How does a binder grip a surface made largely of small and polar residues? This site on a C-type lysozyme inhibitor domain-containing protein from Robbsia andropogonis offers strands rich in asparagine, serine and threonine, a few nonpolar side chains, and loops where glycine leaves the backbone exposed. Covering it displaces water, and the binder has to repay that cost with close packing and hydrogen bonds.

Target sequence: MRHGSNARDHHAAAKSLTVPQIQVWTQNTIRYQCDGRKSLTVHYSNAKNEQSFALLNVKDRDMLFVNVSAASGSKYVAGQYSWWTKGPQGTLRDDFAGDNGTDLLTNCKAQQ

Starting nanobody (VHH) sequence: EVQLVESGGGLVQAGGSLRLSCVASGITSNRIMMAWYRQPPGNERDWVATILLSVPSYADSVKGRFTVSRDNAKNTLYLQMNSLEPEDTATYYCWDFQDNIWGQGTLVTVSS

In silico complex, binder last:
């Protein structure tokens, strides 16, 4: 495999998903330390339209989660995955894995 | 140095309402996450509600009855407690994630 291709060649810049209809008014990042010496960084965004988002890495892919209704705490979902928080603690799950879903990250505690 | 001071506790009859306030002083930036906890007499401290940026979340036992909110201009976190039950009797504490600081607590007693 070759590396080091000429960066001045015409590269169409990779375009980010841009949604100008949704204005974000607050953002911040929280790092979590989870069981098994694992960590997770979550980028939270709150929009003026009352939607809330969490951007985090799942299985080496950055995925945009959307806040949904939950009986307790805050739940964010993307496809089959859920990020569920109660105060400074959270759990990342694959809700489609196995019979009842599988925890991917457990006991994640927000770090200052 | 950040300091948190709770107020608004007191004696109230079941079915009544109270509004707790937590004034933050010594802060230099908006708080990322703040929360209310409560410690019933003779019991452990329990999570009640969190506001993360502007997104509230609640423990199941208080959802629908309690509302957390924040006024960034006054650096004040609020907990509106409605339909109070004797089981809500506790010392209520304000917590700031960034500096891991607790207030002194404010006692709420709900009589039958």
């Amino acid at each position: 495999m070759r590396h080091g291709s000429n960066a001045r060649d015409h590269h169409a810049a990779a375009k980010s998903l841009t949604v100008p209809q949704i204005q974000v008014w607050t953002q911040n990042t929280i790092r979590y330390q989870c069981d098994g010496r694992k960590s997770l960084t979550v980028h939270y965004s709150n929009a003026k339209n009352e939607q809330s988002f969490a951007l985090l890495n799942v299985k080496d892919r950055d995925m945009l989660f959307v806040n949904v209704s939950a009986a307790s705490g805050s739940k964010y979902v993307a496809g089959q995955y859920s990020w569920w928080t109660k105060g400074p603690q959270g759990t990342l799950r694959d809700d489609f894995a196995g019979d009842n879903g599988t925890d991917l990250l457990t006991n994640c505690k927000a770090q200052q | 140095e950040v300091q948190l001071v709770e107020s608004g506790g007191g004696l109230v009859q079941a079915g009544g309402s109270l509004r707790l306030s937590c004034v933050a002083s010594g802060i230099t930036s908006n708080r990322i996450m703040m929360a209310w906890y409560r410690q019933p007499p003779g019991n452990e401290r329990d999570w009640v509600a969190t506001i993360l940026l502007s997104v509230p979340s609640y423990a199941d036992s208080v959802k629908g009855r309690f509302t957390v909110s924040r006024d960034n201009a006054k650096n004040t976190l609020y907990l509106q407690m409605n339909s109070l039950e004797p089981e809500d009797t506790a010392t209520y504490y304000c917590w700031d994630f960034q500096d891991n600081i607790w207030g002194q607590g404010t006692l709420v007693t709900v009589s039958s």

All structures and outcomes here are computed predictions, and none comes from an experiment. Residues are numbered sequentially along each chain, without an antibody numbering scheme.

At the start, the binder's CDR2 lies against target residues that include Tyr44, Asn46 and Gly73. CDR1 meets the target's Asn28, Ile30 and Pro88, while CDR3 reaches Pro88 and the target's C-terminal end. This design is the first running best.

Problem: Trial 1 combines V55I in the binder's CDR2 with F97G in CDR3. What comes of lengthening one side chain and deleting another?

Solution: Predicted affinity is far lower. Binder Val55 only grazes a polar patch around target Asn46 and Ser52, whereas binder Phe97 rests against target Ala110, Gln111 and Gln112, its backbone hydrogen bonding to Gln112. The variant cannot be placed reliably on the target. Losing the ring is a plausible cause, but the isoleucine may contribute.

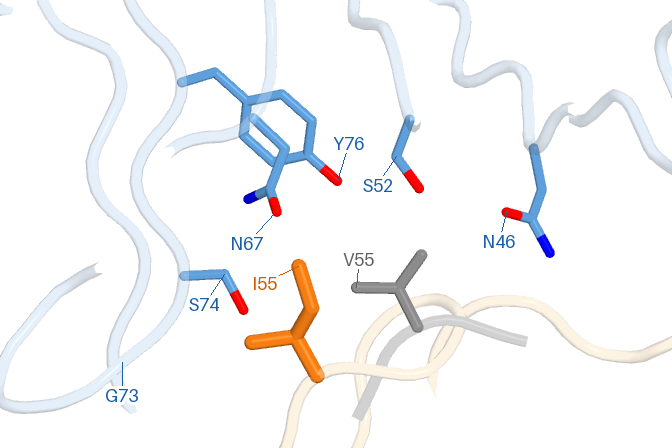
V55I is shown with the old side chain in gray, the new one in orange, and target residues including Asn46, Ser52 and Tyr76 in blue. Only one of the repeated predictions is pictured each time, with dashes for its possible hydrogen bonds; the discussion ignores those that don't recur across predictions.

Problem: Trial 2 makes the single swap S57D. How does a negative charge fare at this CDR2 position?

Solution: The variant is predicted to bind much more weakly. Binder Ser57 sits against target Gly73 and Ser74, and with aspartate no dependable binding mode emerges. A carboxylate is larger than a hydroxyl and costlier to strip of water, which probably suits this close approach poorly.

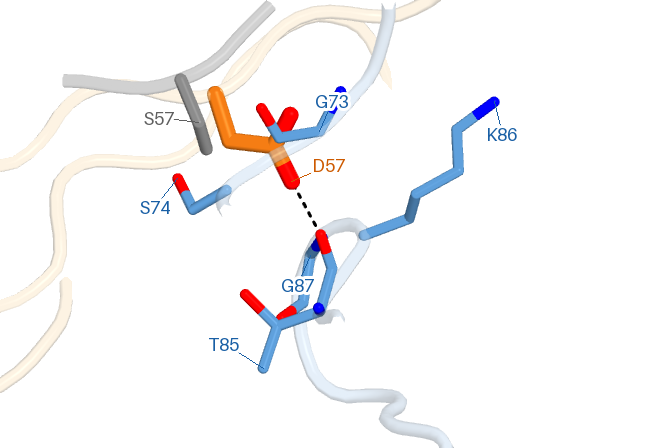
S57D appears beside target Gly73, Ser74 and Lys86.

Problem: Trial 3 exchanges one aromatic ring for another with F97H. What does the target make of histidine?

Solution: Predicted binding is sharply reduced. Binder Phe97 lies along the target's last residues, but the histidine variant has no well-defined position on the target. Since this swap comes alone, it shows that position 97 is sensitive, apparently favoring the larger, less polar ring.

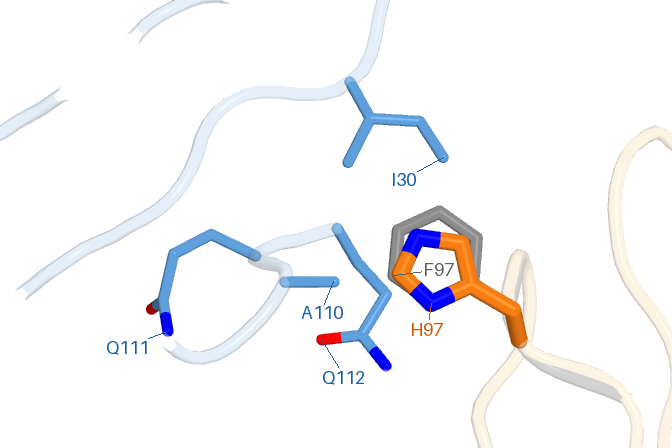
F97H is overlaid on the earlier design's pose, near target Ile30, Ala110, Gln111 and Gln112.

Problem: Trial 4 pairs I32A in CDR1 with L53S in CDR2. What happens when both hydrophobic side chains give way to small ones?

Solution: The modelled interaction gets weaker. Binder Ile32 touches target Asn28 and Ile30, and alanine keeps only Asn28. Binder Leu53 covers target Gln27, Asn28 and Asn46; serine still touches Asn28 and hydrogen bonds to it and to Asn46, while binder Ser54 loses its own bond to Asn46. The new polar contacts seem not to repay what is lost.

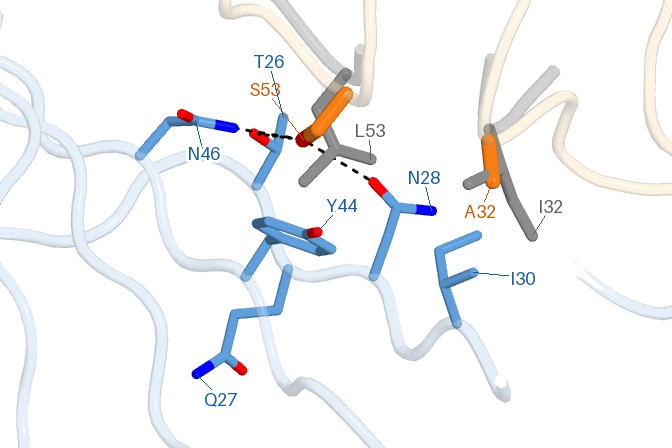
L53S and I32A are drawn with target Gln27, Asn28, Ile30 and Asn46.

Problem: Trial 5 brings V55Y to CDR2 and W95F to CDR3. What follows from adding a ring in one loop and shrinking a ring in another?

Solution: The pair is expected to reduce affinity greatly, and the complex becomes too uncertain to read. Tyrosine may crowd the patch that binder Val55 skims, and phenylalanine may cover target Pro88 less well than binder Trp95 does. The trial cannot separate these possibilities.

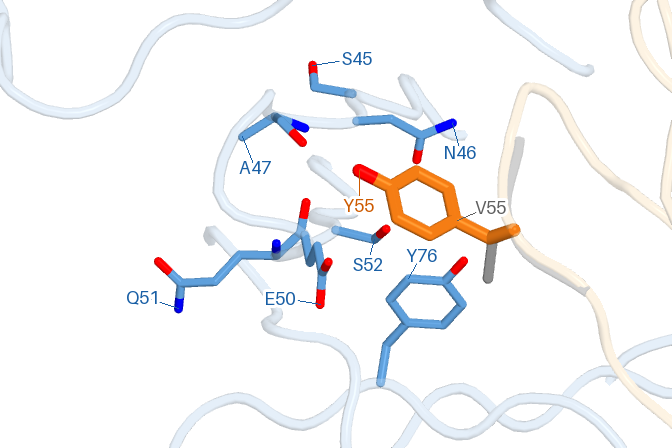
V55Y is superimposed on the earlier design's pose, among target Asn46, Ser52 and Tyr76.

Problem: Trial 6, still on the starting design, introduces V55T in CDR2 and Q98E in CDR3. What if polarity changes while shape stays nearly the same?

Solution: Predicted affinity is higher, and both swaps enter the running best. Threonine replaces a methyl group of valine with a hydroxyl, turning a glancing contact into hydrogen bonds with target Asn46 and Ser52. Binder residue 98 only brushes target Gln112 before and after. The contacts point toward Thr55, although neither swap is tested alone.

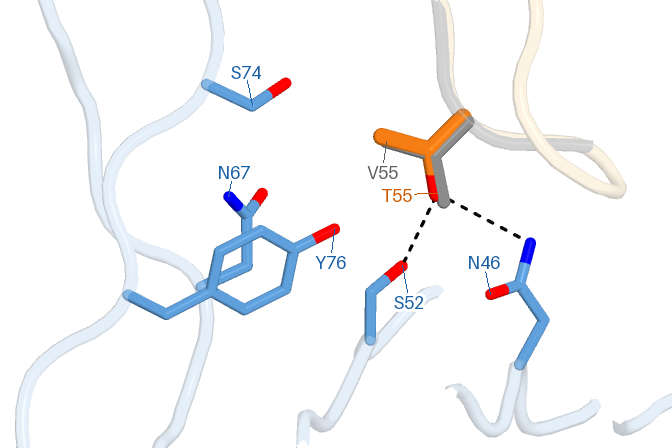
V55T is shown with target Asn46, Ser52, Asn67, Ser74 and Tyr76.

Problem: Trial 7 trims CDR2 with T50S and L52A. How does the loop respond to shorter side chains?

Solution: The modelled interaction gets far weaker. In the running best, binder Thr50 lies on target Gly87 and binder Leu52 leans on target Tyr44. The variant finds no convincing fit, perhaps because the shortened side chains no longer reach one or both partners.

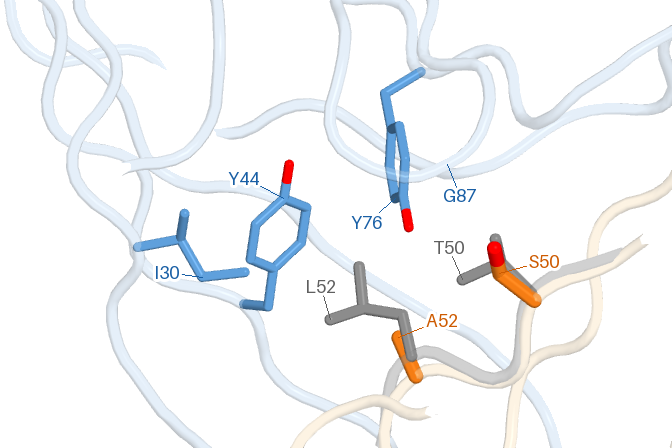
L52A and T50S are laid over the earlier design's pose, with target Ile30, Tyr44, Tyr76 and Gly87.

Problem: Trial 8 combines I32L in CDR1 with S57T in CDR2. What is the effect of moving one branch and adding a methyl group?

Solution: Predicted affinity is much lower, with no trustworthy bound structure. Leucine may fit target Asn28 and Ile30 less well than binder Ile32 does. Threonine may be too bulky where binder Ser57 meets target Gly73 and Ser74, which would agree with the aspartate result. Chemically similar residues need not be interchangeable.

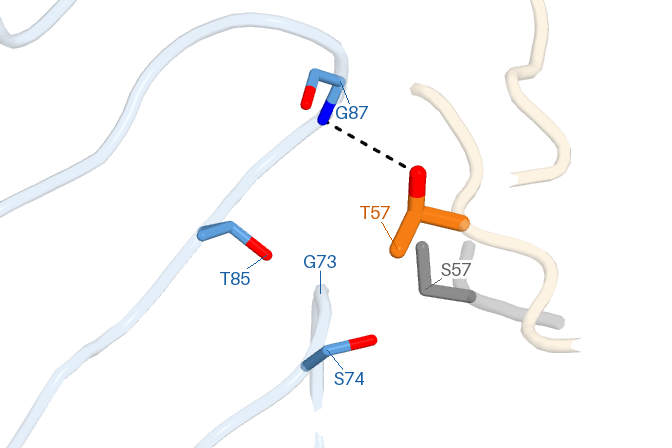
S57T appears with target Gly73, Ser74, Thr85 and Gly87.

Problem: Trial 9 makes only N100D. What does turning an amide into a carboxylate do in CDR3?

Solution: This design is predicted to bind more tightly and becomes the running best. Both asparagine and aspartate make only marginal contact with target Gln112, so the contacts do not explain the gain.

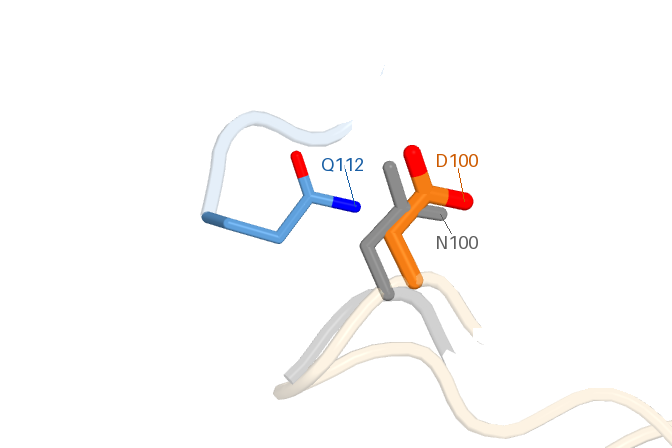
N100D is drawn next to target Gln112.

Problem: Trial 10 applies Y58Q in CDR2 and F97I in CDR3. How does the binder fare without these aromatic rings?

Solution: Predicted binding is greatly reduced, and the variant's placement is unresolved. Binder Tyr58 bonds to target Gly73 backbone to backbone, which glutamine could also do in principle. Binder Phe97 by now touches target Ile30 as well as the C-terminal residues. Given the histidine result, losing that flat ring is the likelier cause, though Y58Q is not cleared.

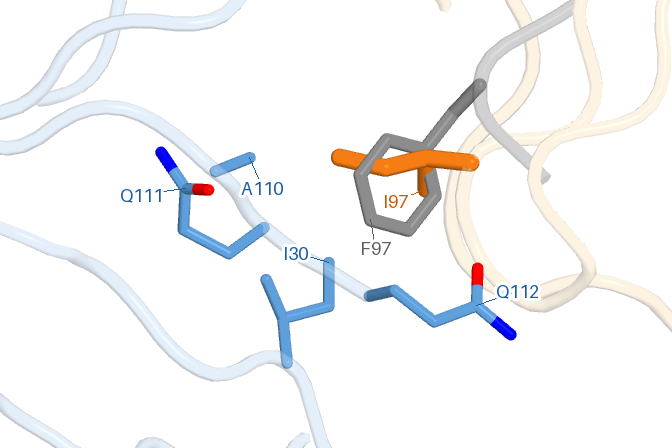
F97I is shown among target Ile30, Ala110, Gln111 and Gln112.

Problem: Trial 11 installs I32F in CDR1 and L52Y in CDR2. What do rings offer in place of branched chains?

Solution: The design is predicted to bind far more weakly. Binder Ile32 already meets target Asn28 and Ile30, and binder Leu52 meets target Tyr44, so larger, rigid groups may lack room. With no reliable model of the new complex, crowding remains an inference.

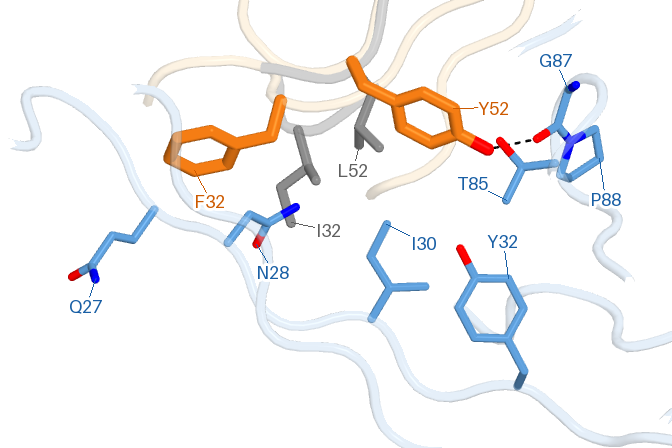
L52Y and I32F appear with target residues including Asn28, Ile30, Tyr32 and Pro88.

Problem: Trial 12 puts L53S together with S54T. What do these neighboring hydroxyl side chains do for CDR2?

Solution: Predicted affinity is lower. Binder Leu53, here lying against target Thr26, Gln27, Tyr44 and Asn46, gives way to a serine that hydrogen bonds to Thr26 and Asn28. Binder Thr54 loses the bond that serine makes to target Asn46. Elsewhere, binder Ile32 and Phe97 lose contact with target Ile30, and binder Ser57 with target Ser74, suggesting a wider loosening. Both trials containing Ser53 trade packing for hydrogen bonds and fall behind, though each includes a second swap.

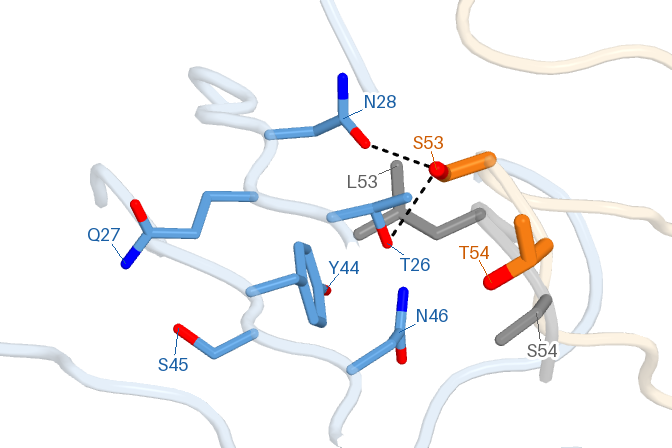
L53S and S54T are drawn with target Thr26, Asn28, Tyr44 and Asn46.

Problem: Trial 13 makes Y58R alone. What happens when a long, positive side chain replaces this CDR2 ring?

Solution: Predicted binding is essentially unchanged, and the running best keeps tyrosine. Arginine preserves the main-chain hydrogen bond with target Gly73, a contact that uses no side-chain atoms.

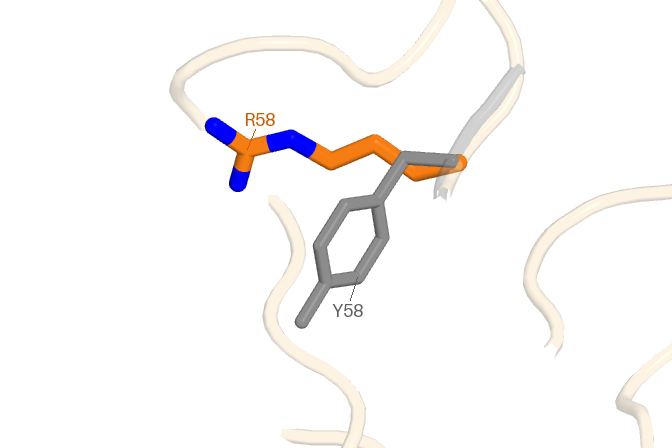
Y58R is shown with no target residue near enough to draw.

Problem: Trial 14 couples L52V with S54A in CDR2. What follows from removing a carbon at one position and a hydroxyl at the other?

Solution: These swaps are expected to reduce affinity severely, and no clear bound arrangement remains. Valine may fall short of target Tyr44, which binder Leu52 reaches. Alanine lacks the hydroxyl with which binder Ser54 bonds to target Asn46. Either loss could matter, although every variant that alters Leu52 has fared poorly.

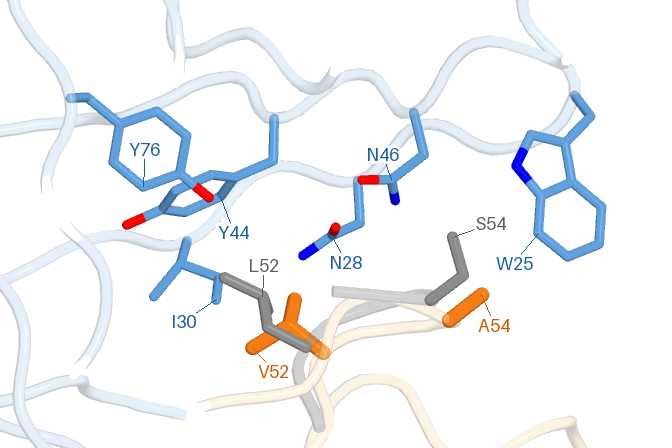
L52V and S54A appear near target Trp25, Tyr44 and Asn46.

Problem: Trial 15 makes T55I in CDR2 and D100A in CDR3. How do nonpolar side chains serve at these positions?

Solution: The modelled interaction becomes much weaker, leaving the binder's position in doubt. Isoleucine cannot form the hydrogen bonds of binder Thr55 to target Asn46 and Ser52, and alanine removes the carboxylate near target Gln112 that helps in trial 9. Both losses may contribute.

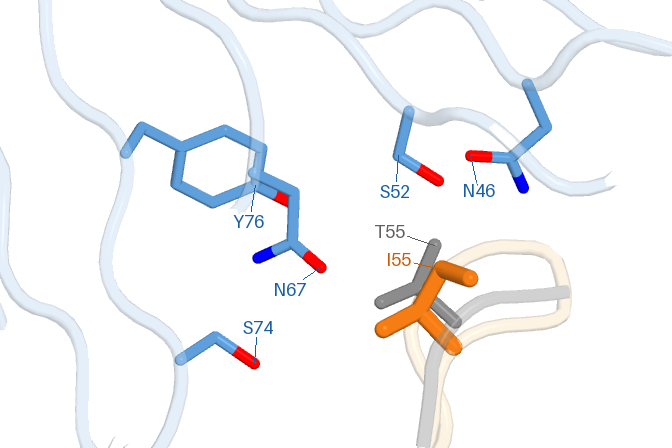
T55I is drawn with target Asn46, Ser52, Asn67, Ser74 and Tyr76.

Problem: Trial 16 tests Y58M. What difference does a flexible, nonpolar side chain make here?

Solution: Predicted affinity stays about level, so tyrosine is retained. The backbone bond between binder residue 58 and target Gly73 persists. With tyrosine, arginine and methionine performing alike, this position appears to work through its main chain.

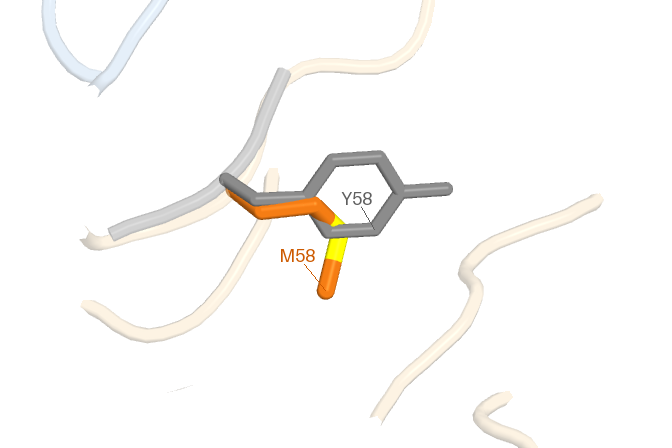
Y58M appears without target residues, as none lies close enough.

Problem: Trial 17 joins S54L in CDR2 to E98N in CDR3. What results from a larger nonpolar group in one loop and a neutral amide in the other?

Solution: Predicted binding is improved, and both swaps are carried forward. Binder Leu54 settles against target Trp25, Thr26 and Asn46, and although the serine hydroxyl is gone, its backbone hydrogen bonds to Asn46. Binder residue 98 still scarcely reaches target Gln112. Binder Leu53 exchanges contact with target Asn46 for Asn28, and binder Asp100 now rests against target Gln112. Adding packing while keeping a polar link is a plausible explanation, but E98N may share the credit.

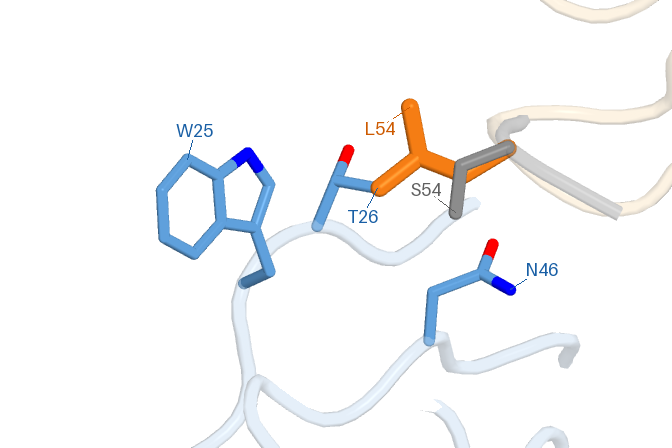
S54L is shown beside target Trp25, Thr26 and Asn46.

The best design overall differs from the start by S54L, V55T, Q98N and N100D. It is predicted to bind far more tightly than the starting nanobody, and its interface is modelled with confidence.

Final sequence: EVQLVESGGGLVQAGGSLRLSCVASGITSNRIMMAWYRQPPGNERDWVATILLLTPSYADSVKGRFTVSRDNAKNTLYLQMNSLEPEDTATYYCWDFNDDIWGQGTLVTVSS

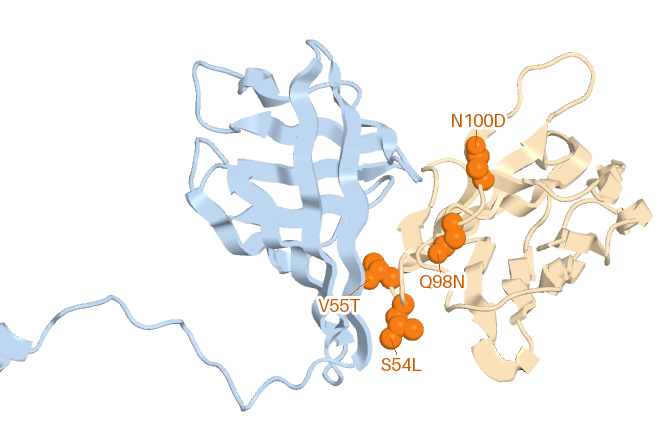
The whole final complex shows the target in pale blue and the binder in pale orange, with the side chains that differ from the start as orange spheres.

So what does this target want from a binder? The predictions favor a CDR2 that combines nonpolar packing with well-placed hydrogen bonds. Binder Leu52, Leu53 and Leu54 cover the target's strands around Trp25, Thr26 and Tyr44, while the small hydroxyl side chain of binder Thr55 pairs with target Asn46 and Ser52. Binder position 57 does best as a small, neutral serine beside the target's Gly73, and position 58 supplies a backbone bond while accepting varied side chains.

Outside CDR2, the predictions favor binder Ile32 against target Asn28 and Ile30, the nonpolar ring of binder Phe97 against the target's C-terminal end, and aspartate at binder position 100. Binder Met33, Trp47, Thr50 and Trp95 cover the target from Lys86 to Pru88, and framework Asp60 and Lys63 hydrogen bond to target Ser72 and Ala70 respectively, though no trial isolates their roles.

The clearest swaps to avoid are aspartate at binder position 57 and histidine at 97. With less certainty, because the swaps come in pairs, the predictions also disfavor reshaping 32 or 52, putting serine at 53, placing larger hydrophobic groups at 55, and removing the ring at 97.